# Shaping a minibinder against a bacterial ferredoxin domain

The target is a (2Fe-2S) ferredoxin domain-containing protein from a Bacillota bacterium.

Target sequence: MTSIYVCIGSGCHLKGSYQIIDKLKKLLASTETPGEIKLAASFCQGCCTEGVVVKINDELIKNVSPDNITAIFEEKVLKRA

Starting minibinder: PHHRVMKMIVSSKEAERVAFRLADEVVREMGSPNVTVEHEIRNDGDRFEAAFLIEDDNGNFALRYIEGFRIKGTDYLELTVDLMQN

Every structure and binding outcome here is a computed prediction, untested by experiment.

## The second and third strands

The binder's Glu38 grazes target residues 38 to 40, and its Ala51 sits against target Ile8, Ala41 and Ser42. Does the E38F, A51H mutant outperform the starting design, our first parent? No, it is predicted to do far worse. No credible complex emerges, perhaps because histidine crowds the alanine's space.

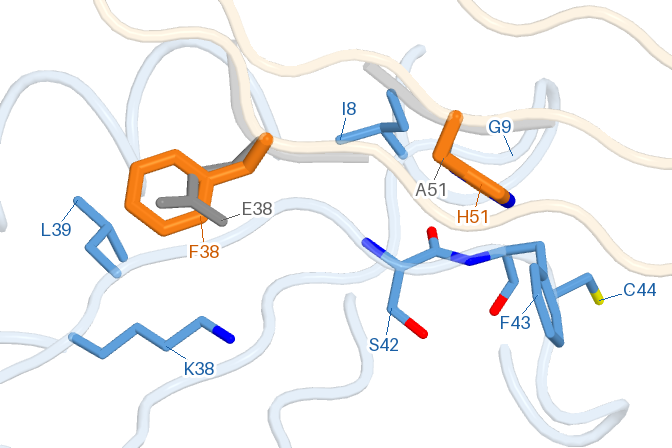
A51H and E38F laid onto the parent's pose near target Ile8, Lys38 and Phe43, with old side chains gray, new ones orange and target residues blue. Dashes in these pictures mark polar contacts in a single prediction; the description keeps to bonds found in a majority of the models.

The binder's Ile41 brushes target Phe43, Glu55 forms a salt bridge with target Lys25, and Leu63 meets target Ile8, Tyr18 and Ile21. What happens to affinity with I41M, E55L and L63F? Predicted affinity falls sharply. The complex cannot be placed reliably; a rigid ring at 63 may fit poorly, but any of the three could be responsible.

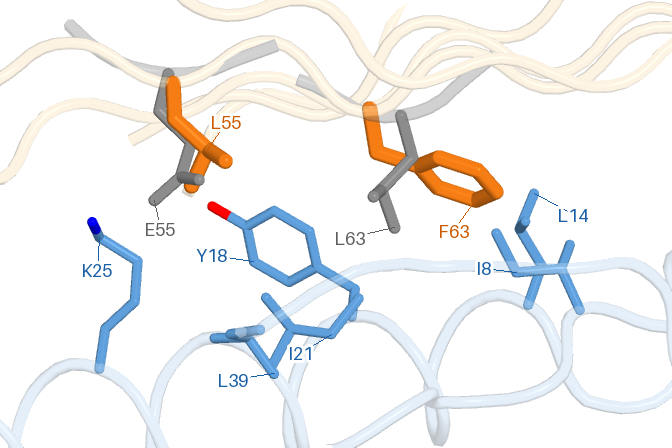
L63F and E55L with target Ile8, Tyr18, Ile21 and Lys25.

Is binding preserved, improved or reduced when E38W and A51E replace that same peripheral glutamate and close-fitting alanine? It is greatly reduced in the prediction, again without a trustworthy pose. Burying a charge beside target Ile8 could be costly, though the bulky tryptophan is also a suspect.

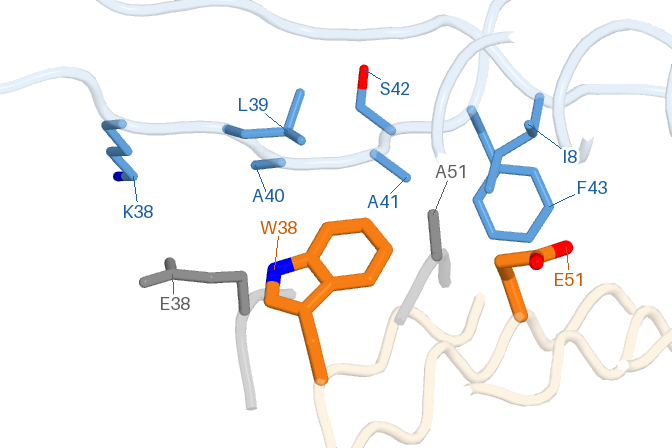
A51E and E38W with target Ile8, Lys38 and Ser42.

## Around the target's Lys25

True or false: E55F, which removes the salt bridge to target Lys25, makes the mutant bind less tightly? False; modelled binding is roughly equal. The ring lies against the lysine, whose hydrocarbon stem may offer enough nonpolar contact to offset the lost charge pair.

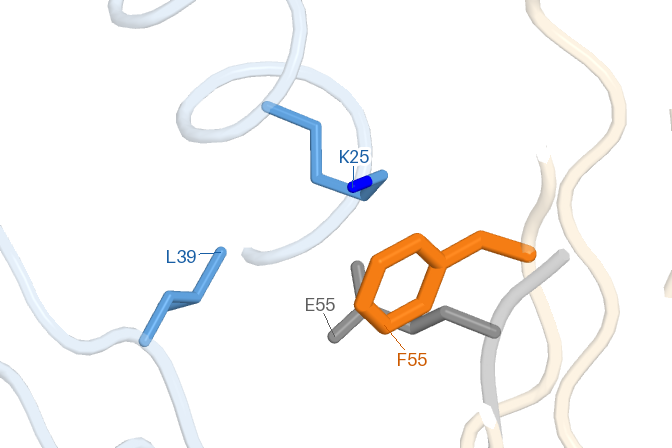
E55F with target Lys25 and Leu39.

Does E55M, replacing the same salt bridge with a flexible nonpolar chain, beat the parent? No, predicted performance is on par. Methionine also rests on target Lys25, suggesting that the charge pair is dispensable.

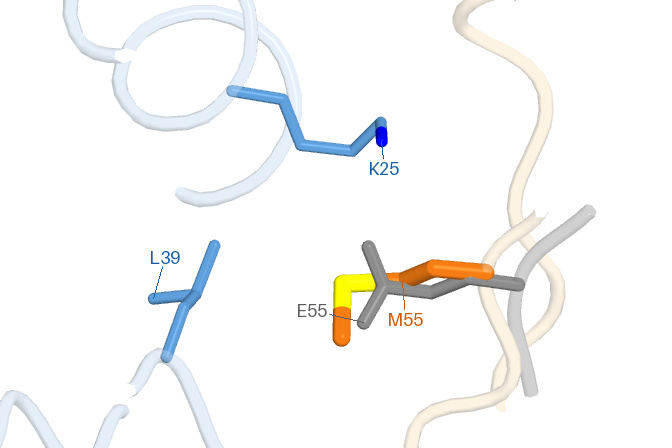
E55M with target Lys25 and Leu39.

What happens when E55M is joined by K7T, at a binder lysine with no lasting target contact? Computed affinity holds steady. Thr7 stays out of the interface, and Met55 only skims target Lys25 and Leu39. The starting design remains the parent.

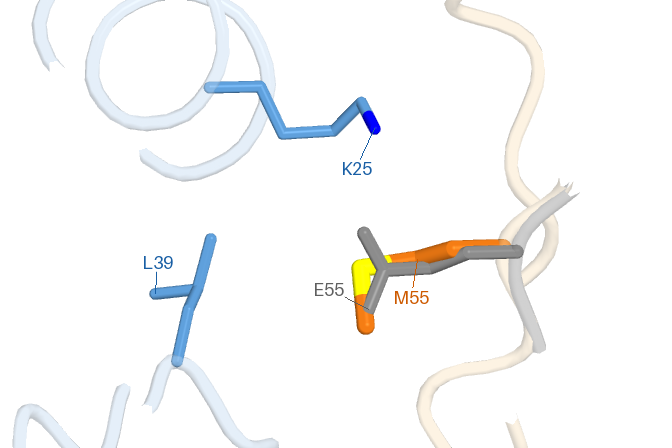
E55M with target Lys25 and Leu39.

## Beside the target's Phe43

The binder's Glu40 touches target Tyr5, Ser42 and Phe43, and hydrogen-bonds to the serine. Is binding preserved, improved or reduced by E40V? The prediction is improved binding, and this mutant becomes the parent. Valine gives up the hydrogen bond but keeps contact with target Ser42 and Phe43, while the binder's Ala51 now reaches that phenylalanine too. A compact, strand-favoring, nonpolar residue probably suits the ring's surroundings better than a carboxylate.

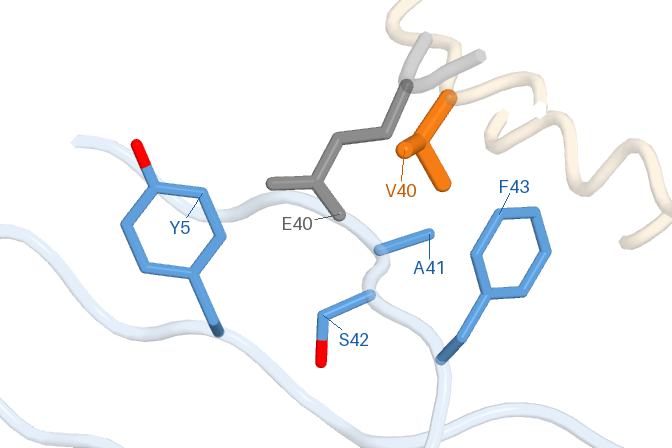
E40V with target Tyr5, Ser42 and Phe43.

## The middle of the sheet and the tail

The binder's Leu53 covers target Leu39 and Ala40, Tyr65 spans target residues 8 to 10 and Phe43, and Gln85 just reaches target Tyr18. True or false: the L53E, Y65Q, Q85F mutant binds less tightly? True, and by a wide predicted margin. No dependable pose is found, plausibly because two hydrophobic contacts turn polar at once.

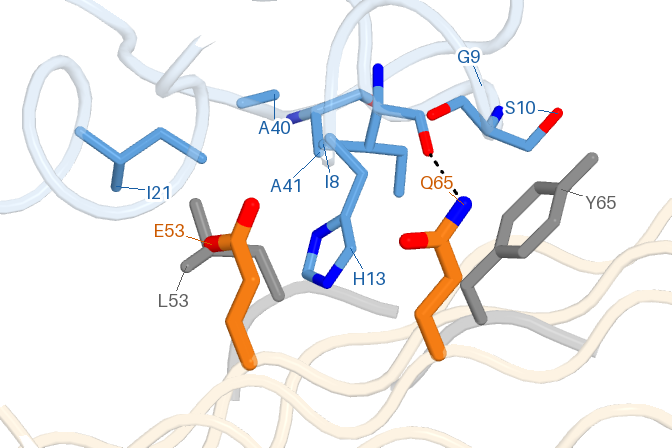
Y65Q and L53E with target Ile8, Gly9, Ile21 and Ala40.

The binder's Ala51 now meets target Ile8 and Phe43, as does Tyr65, while Leu63 lies between target Ile8 and the helix carrying Tyr18. Does A51G, L63M, Y65F outperform the parent? No, it underperforms in the model. Met63 keeps leucine's partners, Phe65 trades target Ile8 for Leu14, and Gly51 hardly reaches the target. Losing the methyl group may leave a gap and loosen the strand, though the effects cannot be separated.

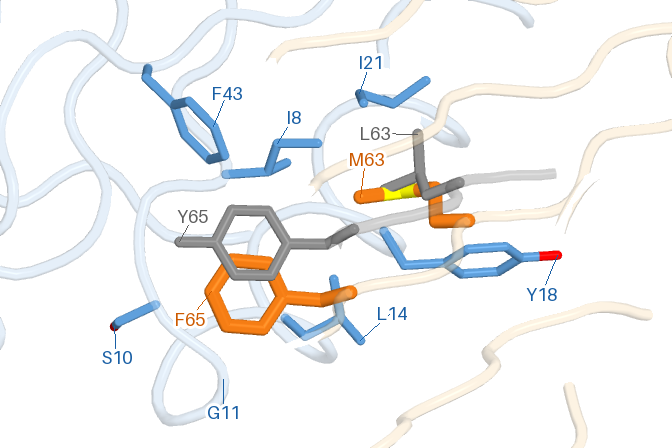
L63M and Y65F with target Ile8, Leu14, Tyr18 and Phe43.

The binder's Glu38 rests on target Ala40, and its terminal Asn86 makes a backbone hydrogen bond to target Tyr18. What do E38D and N86V do to affinity? It drops steeply in the prediction, with no reliable complex. The contacts do not explain so large a loss.

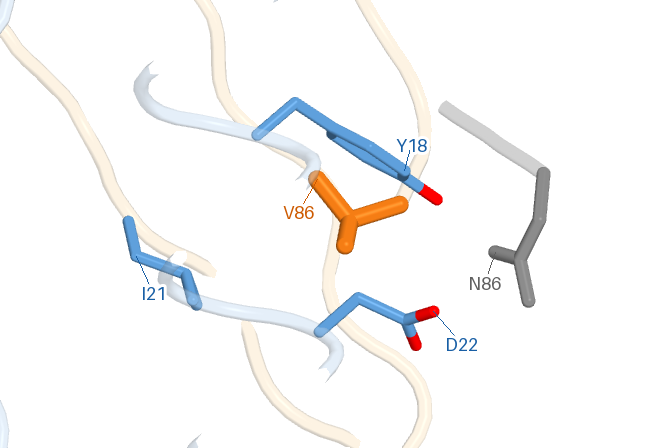
N86V laid onto the parent's pose, with target Tyr18, Ile21 and Asp22.

## Along the target's helix

The binder's Glu55 still pairs with target Lys25, and Asp82 touches target Leu14. Is binding preserved, improved or reduced by E55F with D82E? Modelled binding improves, and both mutations carry forward. Phe55 contacts target Ile21 and Lys25, while Glu82 stays on Leu14. E55F alone was neutral in the earlier parent, so the gain may come from glutamate's longer reach or from the combination.

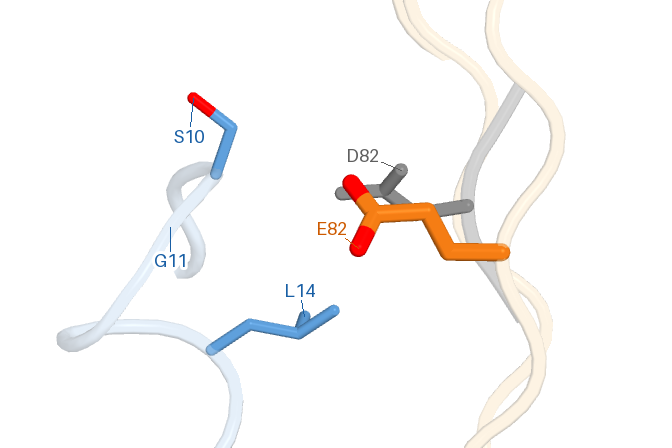
D82E with target Ser10, Gly11 and Leu14.

The binder's Glu49 touches target Phe43, Ala51 meets target Ile8 and Phe43, and Leu63 lies on target Leu14 and Tyr18. True or false: E49R, A51G, L63A weakens binding? True, it is predicted to be much weaker. Arg49 adds target Gln45, but Gly51 makes only faint contact and Ala63 loses target Leu14. Trimming two central side chains probably hollows out the interface.

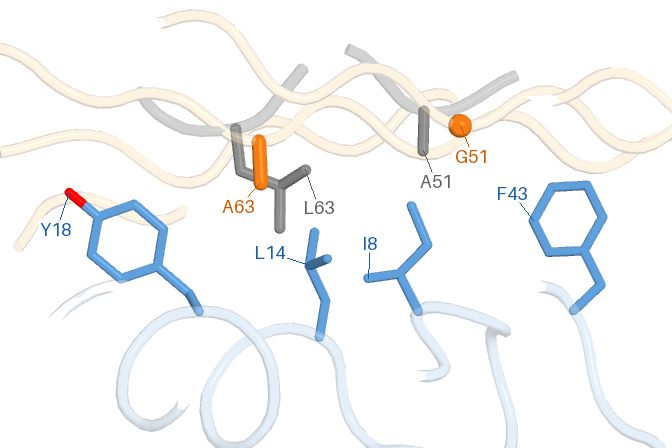
L63A and A51G with target Ile8, Leu14, Tyr18 and Phe43.

The binder's Pro1 rests on target Lys15 and Tyr18. Does P1L, combined with A51Y at the alanine facing target Ile8 and Phe43, outperform the parent? No, the computed result is far worse. Leu1 adds target Gln19, and Tyr51 adds target Ser42 and a hydrogen bond to the Ala41 backbone. Yet the binder's Val40 and Leu53 both lose contacts, suggesting that the large ring props the surfaces apart.

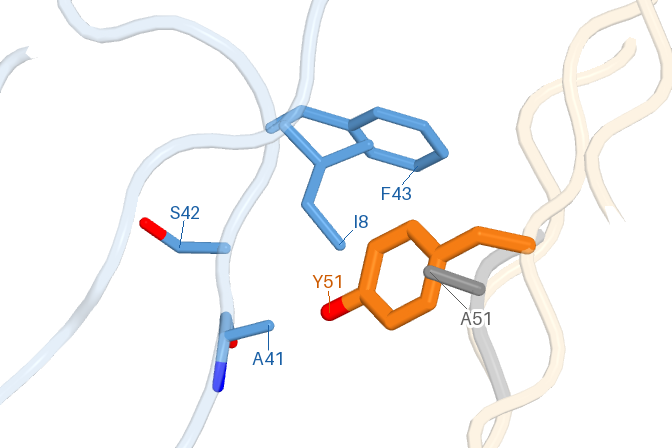
A51Y with target Ile8, Ala41, Ser42 and Phe43.

The binder's Leu53 reaches target Ile21, Ala40 and Ala41, and Phe55 touches target Ile21 and Lys25. What happens to affinity with L53V and F55L? Predicted affinity falls a long way. Val53 retains only Ile21, and Leu55 only Lys25. Position 55 has tolerated varied side chains, so the likelier cause is that valine is too short to bridge the target's helix and strand.

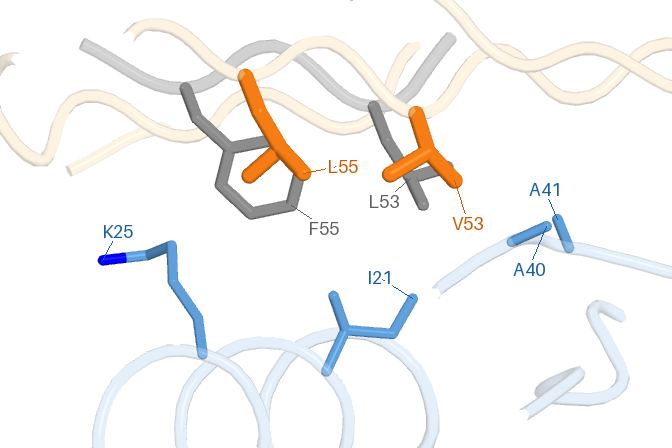
L53V and F55L with target Ile21, Lys25, Ala40 and Ala41.

The binder's Phe61 lies on target Tyr18, Ile21 and Asp22, with a backbone hydrogen bond to the tyrosine; Arg47 and Leu83 have no regular target partner. Is binding preserved, improved or reduced by R47F, F61L and L83I? It improves in the model, making this the parent. Leu61 loses the hydrogen bond but adds target Lys25, Ile83 grazes target Leu14, and Phe47 stays clear. Leucine may fit the helix better, although the other two could help by stabilizing the binder's sheet.

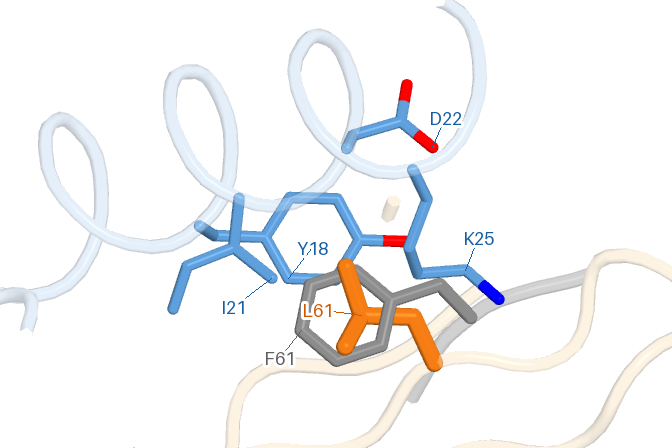
F61L with target Tyr18, Ile21, Asp22 and Lys25.

The binder's Asn60 and Ile83 lightly touch target Lys25 and Leu14 respectively, while Met84 covers target Leu14, Lys15 and Tyr18. True or false: N60V, I83V, M84V binds less tightly? True, much less tightly by prediction. Val60 gains helix contacts and backbone hydrogen bonds, Val83 leaves the interface, and Val84 keeps methionine's partners. Contacts with target Leu39, Ala40 and Ser42 are lost, so the binder may be tilting away from the target's strand.

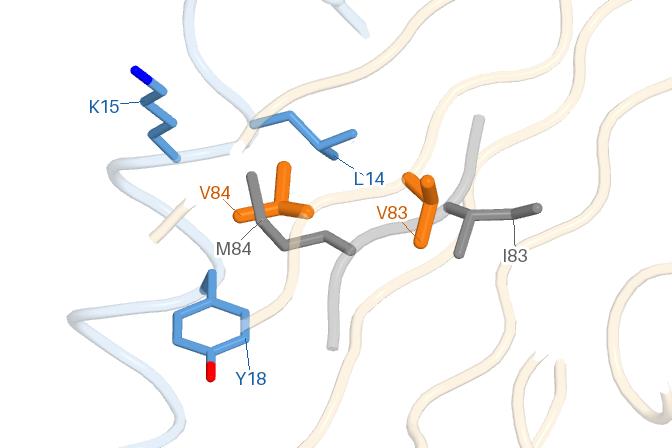
M84V and I83V with target Leu14, Lys15 and Tyr18.

The binder's Leu61 runs along the target helix from Tyr18 to Lys25, and Met84 lies on it from Leu14 to Tyr18. Does L61F with M84E outperform the parent? No, it is predicted to fall far short. Phe61 regains its backbone hydrogen bond and loses target Lys25, while Glu84 keeps methionine's neighbors. Earlier parents accommodated Phe61, so a charge against target Leu14 and Tyr18 is the likelier problem.

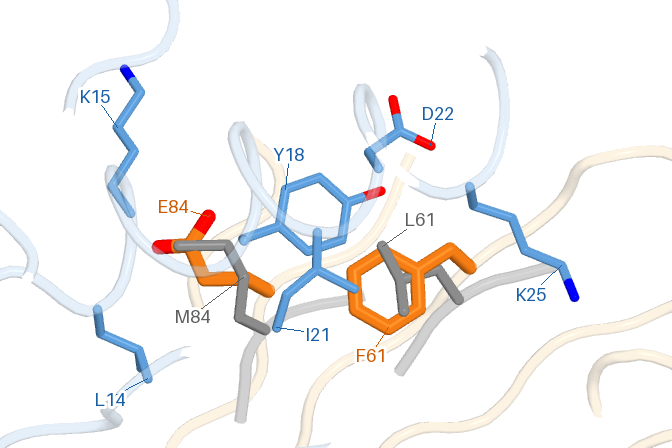
L61F and M84E with target Leu14, Tyr18, Ile21 and Lys25.

## The whole interface

The best design carries E40V, R47F, E55F, F61L, D82E and L83I. It has a confidently modelled interface and is predicted to bind far better than the start.

Final minibinder: PHHRVMKMIVSSKEAERVAFRLADEVVREMGSPNVTVEHVIRNDGDFFEAAFLIFDDNGNLALRYIEGFRIKGTDYLELTVEIMQN

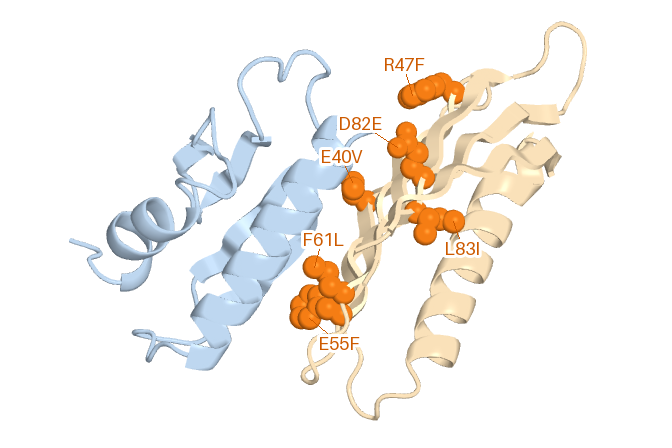
The final complex, with the target pale blue, the binder pale orange and side chains that differ from the start as orange spheres.

The predictions favor a mostly nonpolar sheet spanning the target's helix and neighboring strand. Near target Ile8 and Phe43, they favor compact binder residues, valine at 40 and alanine at 51, with Tyr65 beside the target's Gly9 and Ser10. Leucine at binder position 53 bridges target Ile21 and Leu39, while leucines at 61 and 63 and methionine at 84 cover the helix around target Tyr18. At the edges, binder position 55 accepts charged or nonpolar side chains against target Lys25, and the final Glu82 hydrogen-bonds to the target's Gly11 backbone.

The warnings are less certain because they come from combined mutations. The predictions disfavor enlarging or removing the side chain at binder position 51, shortening 53, 63 or 84, and placing carboxylates at 51, 53 or 84. They favor an even fit across the sheet over extra contacts at any one spot.